The starting design is a three-helix minibinder that lays its first and third helices against a bacterial HicB family antitoxin, from a type II toxin-antitoxin system. The structures and every shift in binding described here come from computation, not experiment.

Target: MTDAARYPAQVFWTDQDEGFVAVAVDLPGCSAFGESQQEAINELQNAIRAWIKAATEAGNSIPDPSKPVEQSPHSGKLLLRMPKALHSKLAASAVAESVSLNQYIIYLLTQSQTERSLKSRSAKTSRVA

Starting binder: SEREIRRMKRMLIFKIRNLLSLALMVFRASSSPEIKRELVRLMERLDELYEKALKSPDEKIKDELEEVLEEIFELARRN

Computed backbone of the complex, before any changes:
Amino acid sequence: MTDAARYPAQVFWTDQDEGFVAVAVDLPGCSAFGESQQEAINELQNAIRAWIKAATEAGNSIPDPSKPVEQSPHSGKLLLRMPKALHSKLAASAVAESVSLNQYIIYLLTQSQTERSLKSRSAKTSRVA
Amino acid sequence: SEREIRRMKRMLIFKIRNLLSLALMVFRASSSPEIKRELVRLMERLDELYEKALKSPDEKIKDELEEVLEEIFELARRN
Repeated sequence: MTDAARYPAQVFWTDQDEGFVAVAVDLPGCSAFGESQQEAINELQNAIRAWIKAATEAGNSIPDPSKPVEQSPHSGKLLLRMPKALHSKLAASAVAESVSLNQYIIYLLTQSQTERSLKSRSAKTSRVA
Repeated sequence: SEREIRRMKRMLIFKIRNLLSLALMVFRASSSPEIKRELVRLMERLDELYEKALKSPDEKIKDELEEVLEEIFELARRN
């Protein structure tokens, strides 16, 4: 059974919530919030343990923790081309949140990926913000 | 205080999102119509708690979420 601490986490500040969001990138739907980076990571550890327990008891496979970037077939770098209007909105939002554009985009993509997993088989339980 | 209420709301919302993800995982793994039906009820309960947390966050919601978590584990074991 893989230790929860071995799963990589991405941690982001958001001005809107005045706090940190932590996401377990390998475990769909597994994220947490805290008023500090440490609190968000600690809450994420609890979420990871619950995720692993539920998957184990249901008989599902458990994804391995991701390898370091330098050994991944994907570098984690890509070029995005987008409409100018969208670029402007993202840049304005990143300024409002006091984060870099890159950090803001990562947050949105991670959050959307998590919510997509929640909606994949049940329309009645979808969570629309 | 307003800050403490906002913090509680955010904590509850993320806990509910995690529970919805776990419930969906067990739902997809199950071949039992009875277990699937119970998971739908739990997801509907989580939707109600989500709306309640948005409008009137309360420590009692946290207790209800822990009960839902234990029910999800029980249903997973019965799968």

Helix 1 does most of the work. Its early arginines and Lys15 pair with the target's Asp17, Glu18, Glu35, Glu39 and Glu43, while its Phe14 lies across the target's strands. Further along, the binder's Leu22 and Met25 meet a target helix around Ala50, Trp51 and Ala54. The binder's Phe73, Ala76 and Arg77, in helix 3, cover that same helix out to target Ala58.

The first design makes the replacement L69M in helix 3, where the leucine only grazes the target's Ala50. It is predicted to be harmless, but no gain, and is not kept. Methionine reaches Ala50 just as faintly, so one marginal hydrophobic contact replaces another. The salt bridge from binder Lys15 to target Glu43 also drops out, at no evident cost.

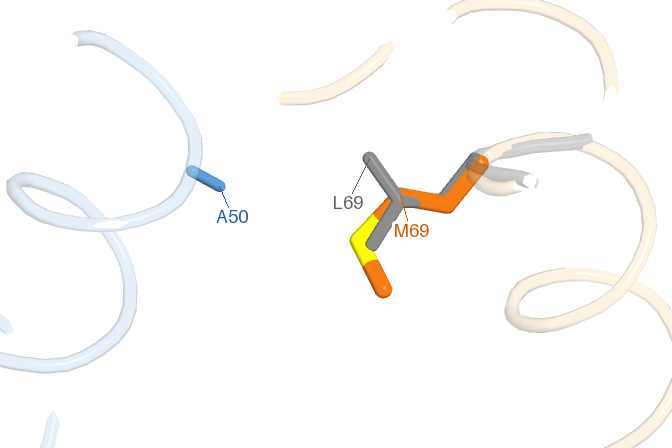
L69M beside target Ala50, with the old side chain in gray, the new one in orange and target residues in blue. The close-ups each come from a single predicted structure, whose polar contacts are dashed; a bond that most other predictions lack is treated as absent in the text.

F14Y alters the ring that rests on the target's Val21, Ser31, Ala32 and Phe33. The result is a better predicted binder and becomes the best design so far. Tyrosine keeps most of that packing and adds a hydrogen bond to target Asp17. Its hydroxyl probably pays off because an acid waits at the edge of this hydrophobic patch.

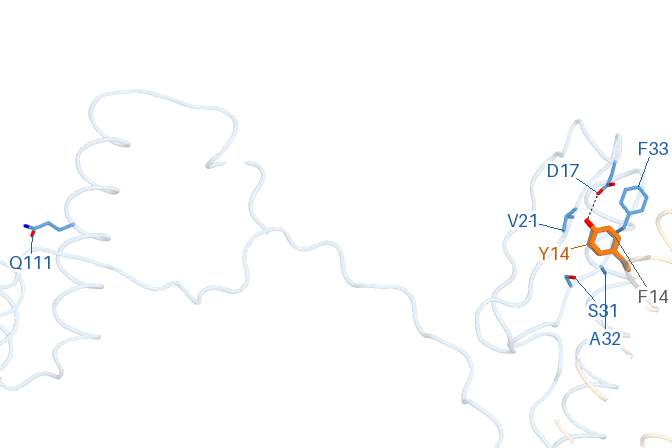
F14Y among target Asp17, Val21, Ser31, Ala32 and Phe33.

With Tyr14 in place, F73Y adds a hydroxyl to the binder ring covering target Ala50, Lys53 and Ala54. Predicted binding hardly moves, and Phe73 stays. The tyrosine holds on to Lys53 and Ala54 but leaves Ala50, and its hydroxyl finds no target partner.

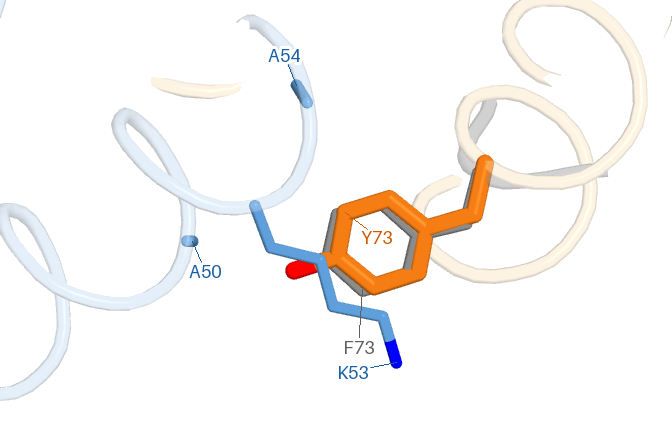
F73Y against target Ala50, Lys53 and Ala54.

L69R puts a charge in place of the leucine that skims target Ala50. This is expected to hurt. Arginine makes no lasting contact with the target, and since methionine is tolerated, the position may need a nonpolar side chain, perhaps for the binder's own packing.

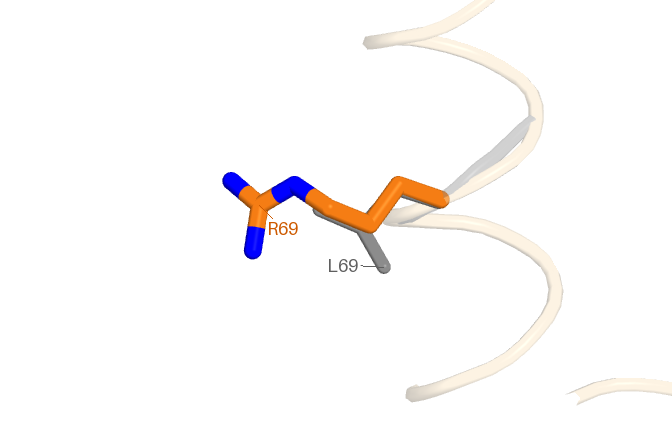
L69R, with the old binder laid onto the new pose and no target residue near enough to draw.

A76G removes the methyl group that sits against the target's Glu57 and Ala58. The replacement is predicted to be harmless, though it earns no place. Glycine only brushes those residues, while binder Leu69 settles onto target Ala50, which may offset the loss.

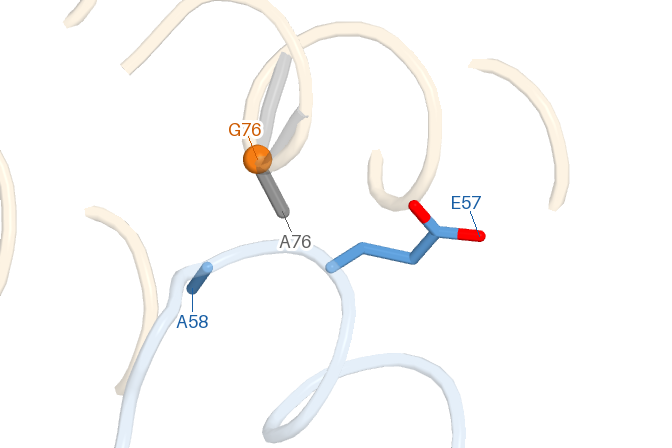
A76G beside target Glu57 and Ala58, with the old binder laid onto the new pose.

R6F/F73R changes both ends of the interface: binder Arg6 forms a salt bridge with target Glu18, and Phe73 covers target Ala50, Lys53 and Ala54. This design is a much poorer predicted binder, and it sits differently. Phe6 lies against target Asp17 and Glu18. Arg73 pairs with target Glu57, but gives up both alanines and brings its charge close to Lys53. That looks a bad trade, though the two replacements cannot be judged separately.

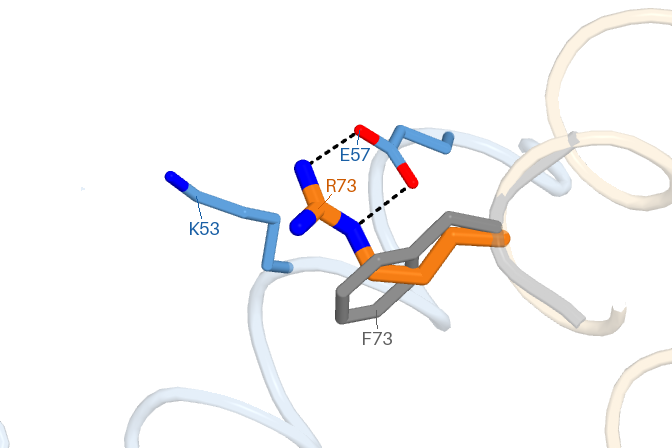
F73R near target Lys53 and Glu57, with the old binder laid onto the new pose.

R6Y/L22I again replaces the partner of target Glu18, along with the leucine nestled against target Ala50, Trp51 and Ala54. Together they are expected neither to help nor to hurt, and neither is kept. Tyr6 lies along target Asp17 and Glu18 and hydrogen-bonds to the Asp17 backbone, while binder Arg3 takes over the salt bridge. Ile22 retains Ala50 and Trp51 but loses Ala54. Small gains and losses may be cancelling.

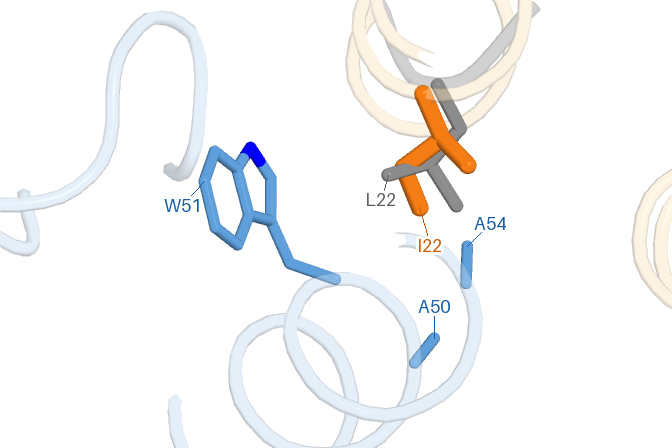
L22I against target Ala50, Trp51 and Ala54.

A76K puts a long, positive side chain where alanine meets the target's Glu57 and Ala58. It is predicted to be very harmful, and the binder can no longer be placed reliably. A nearby glutamate might seem to invite lysine, but with glycine tolerated, the likelier reading is that there is room only for something small.

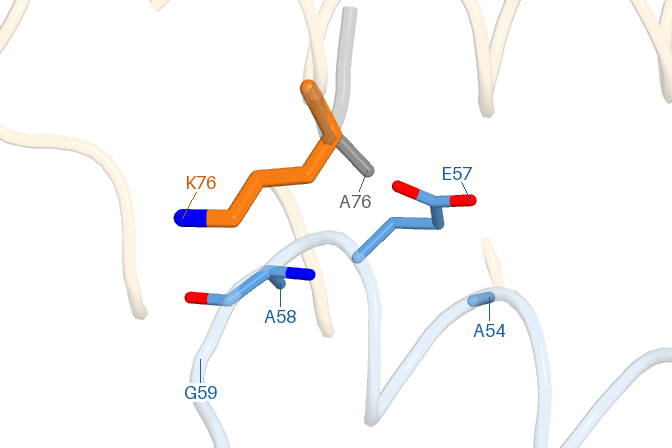
A76K near target Ala54, Glu57 and Ala58, with the variant laid onto the earlier design's pose.

L22F tries an aromatic ring in place of the leucine against target Ala50, Trp51 and Ala54. The design is a far poorer predicted binder. Phenylalanine touches the same residues, so the contacts alone do not explain the drop. A rigid ring may simply fit badly where the helices approach closely.

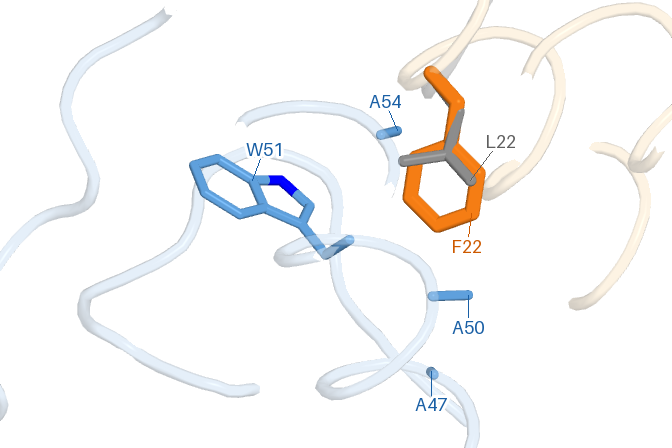
L22F among target Ala47, Ala50, Trp51 and Ala54.

Y14H replaces the tyrosine that bonds to target Asp17 and rests on Val21, Ala32 and Phe33. This is expected to hurt badly. Histidine keeps Val21 and Phe33 but loses Ala32 and the hydrogen bond; the binder shifts, and its Leu22 slips off target Ala54. The smaller, more polar ring probably covers the patch less well than either phenylalanine or tyrosine.

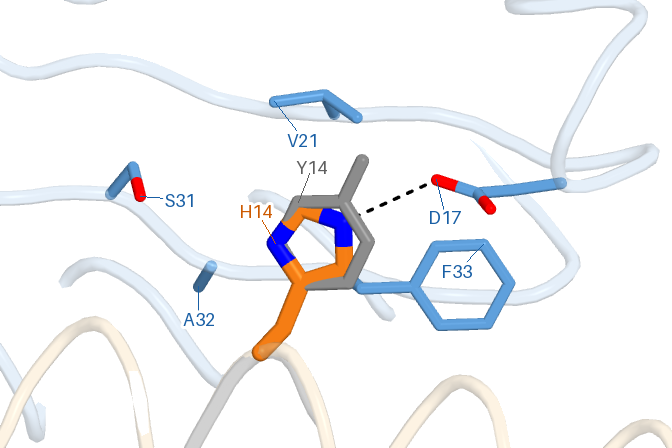
Y14H with target Asp17, Val21, Ala32 and Phe33, the old binder laid onto the new pose.

L22W returns to the leucine beside target Ala50, Trp51 and Ala54. Tryptophan is predicted to be severely harmful, leaving no trustworthy arrangement of the complex. Taken with phenylalanine, this suggests that the site cannot accommodate bulky rings.

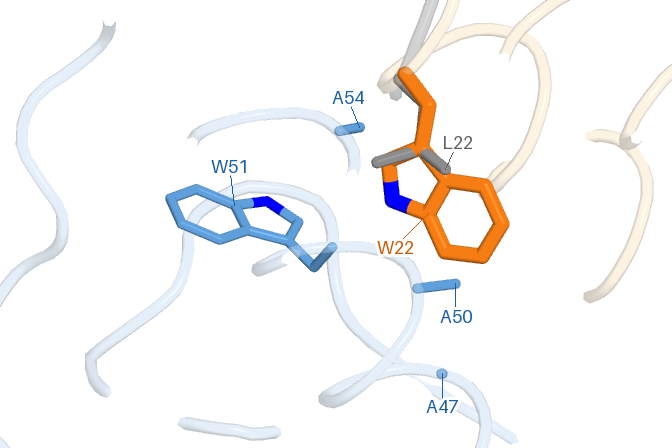
L22W with target Ala47, Ala50, Trp51 and Ala54.

A29V/F73M enlarges a binder alanine that just reaches target Ala58 and Asn60, and replaces the ring over target Ala50, Lys53 and Ala54. The pair gives a much poorer predicted binder. Val29 presses against Asn60, and Met73 keeps Lys53 and Ala54 but not Ala50. Tyrosine loses Ala50 without penalty, so crowding by valine or the missing ring is more plausible, and either could be responsible.

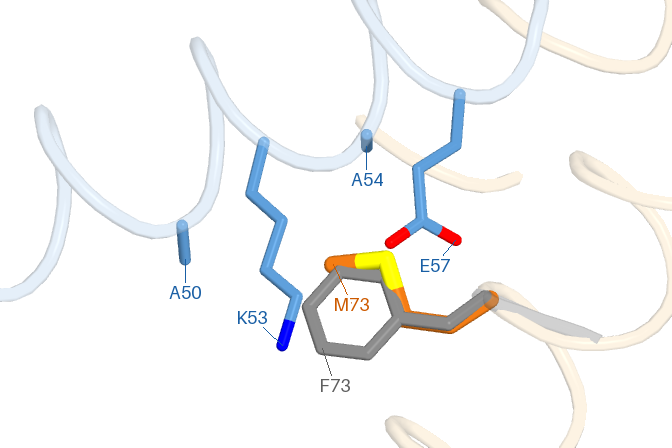
F73M with target Ala50, Lys53, Ala54 and Glu57, the old binder laid onto the new pose.

S21T adds a methyl group to the binder serine lying against Gly29 in a target loop. It is predicted to be helpful and joins Tyr14 in the best design so far. Threonine has the same partner, so no new contact accounts for the gain. It may fill the space over the glycine more snugly.

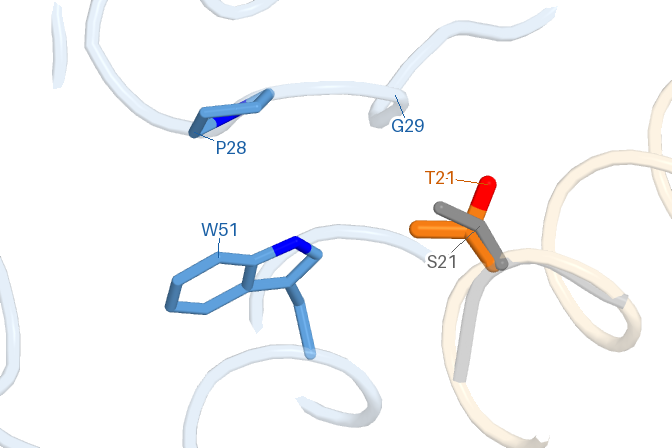
S21T near target Pro28, Gly29 and Trp51, with the old binder laid onto the new pose.

R6H/R10Q removes two binder arginines: Arg6 pairs with target Glu18, while Arg10 pairs with target Asp17 and leans on Phe33. This is a better predicted binder, and both replacements are carried forward. The salt bridges go, but His6 hydrogen-bonds to the Asp17 backbone and rests on Glu18, Gln10 stays against Asp17 and Phe33, and binder Tyr14 now lies against Asp17 too. Shorter side chains may seat this acidic edge more closely, though neither replacement can claim the credit alone.

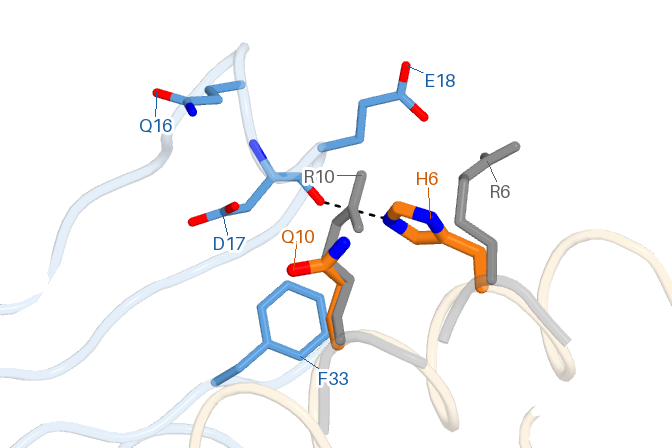
R6H/R10Q with target Gln16, Asp17, Glu18 and Phe33.

K15P replaces the lysine that pairs with target Glu43. The change is expected to hurt. Proline makes no stable target contact, and binder His6 leaves target Glu18, although binder Arg7 picks up a salt bridge to target Glu35. Since the Lys15 bridge vanishes harmlessly in L69M, the likelier cause is proline distorting helix 1.

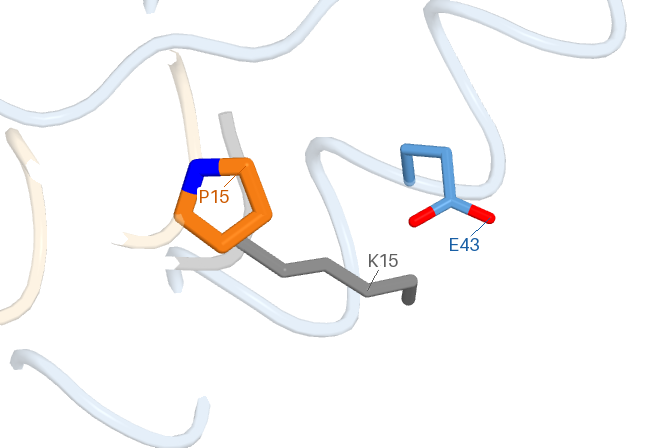
K15P opposite target Glu43.

L22K brings a charge to the leucine's site against target Ala50, Trp51 and Ala54. It is predicted to be strongly harmful. Lysine reaches the alanines but loses Trp51, and probably leaves its amino group unpaired in nonpolar surroundings. The position seems selective for chemistry as well as shape.

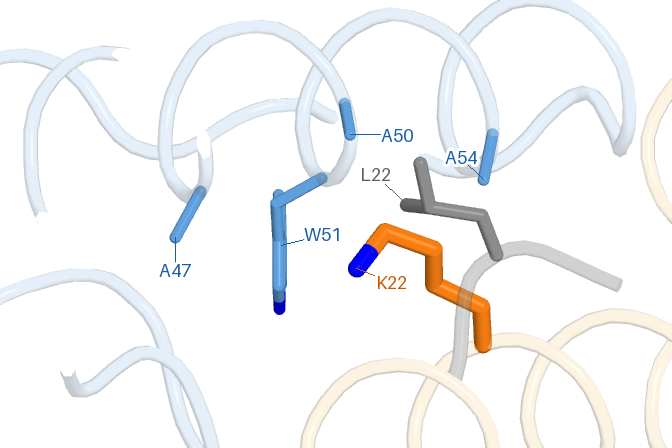
L22K among target Ala47, Ala50, Trp51 and Ala54.

Q10I/M11N changes neighbors in helix 1, with Gln10 against target Asp17 and Phe33, and Met11 against target Phe33 and Glu43. The design is a poorer predicted binder. Ile10 keeps the same partners, while Asn11 trades methionine's packing for a hydrogen bond to the Phe33 backbone. The binder shifts and its Tyr14 loses the bond to Asp17, which may explain the decline, whichever replacement causes it.

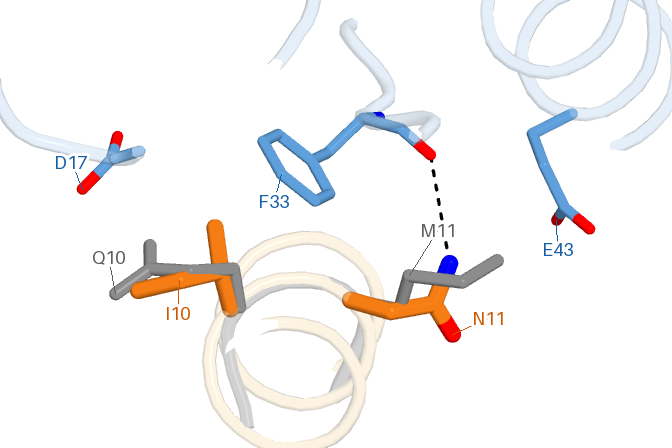
Q10I/M11N with target Asp17, Phe33 and Glu43, the old binder laid onto the new pose.

M11Q/E34D replaces that same methionine, along with a glutamate in binder helix 2 that makes no sustained target contact. The pair is predicted to be harmless, with no advantage, and is not kept. Asp34 likewise stays clear of the target. Gln11 hydrogen-bonds to the target's Phe33 backbone and to Glu39 and, unlike asparagine, still lies against Phe33, so its extra length may matter.

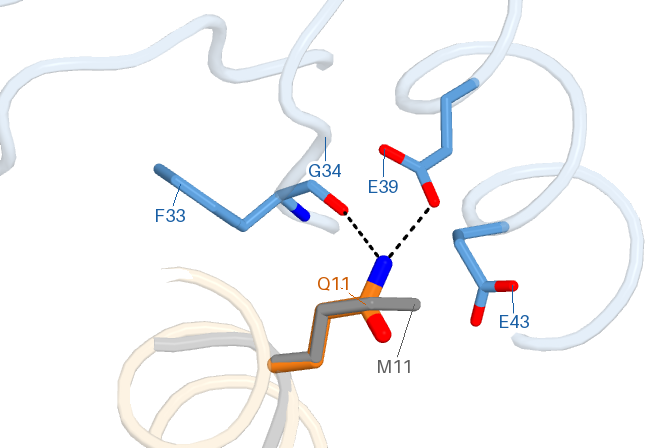
M11Q with target Phe33, Gly34, Glu39 and Glu43.

The best design overall carries R6H/R10Q/F14Y/S21T. It is a far better predicted binder than the starting design, and its interface is modelled with confidence.

Final binder: SEREIHRMKQMLIYKIRNLLTLALMVFRASSSPEIKRELVRLMERLDELYEKALKSPDEKIKDELEEVLEEIFELARRN

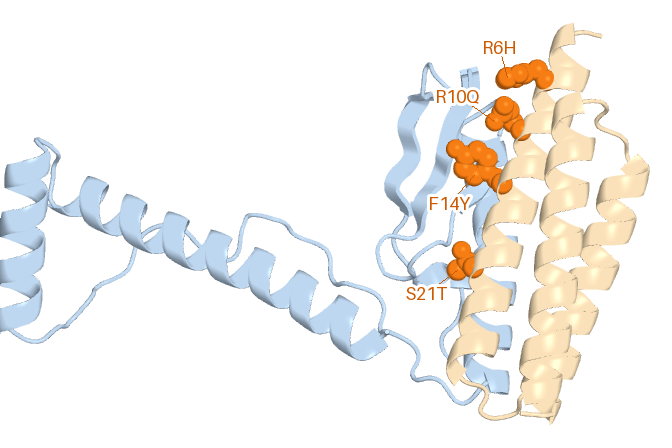
The whole final complex, with the target in pale blue, the binder in pale orange and side chains that differ from the start as orange spheres.

Against this target, the predictions favor close fit over added charge. On the strands, they favor tyrosine at binder position 14, covering target Val21, Ala32 and Phe33 while bonding to Asp17, with a long side chain such as methionine or glutamine at position 11. Histidine and glutamine together at binder positions 6 and 10 suit the acidic edge better than arginines, and threonine at 21 suits target Gly29.

On the target helix around Trp51, they favor a leucine-sized aliphatic residue at binder position 22, phenylalanine or tyrosine at 73, something small at 76 and a nonpolar residue at 69. Binder Arg7, Asn18, Met25 and Arg77 also contribute contacts, but their preferences are untested. The predictions argue against aromatic rings or lysine at binder position 22, lysine at 76, arginine at 69, histidine at 14 and proline at 15, within the helix that carries most of the interface.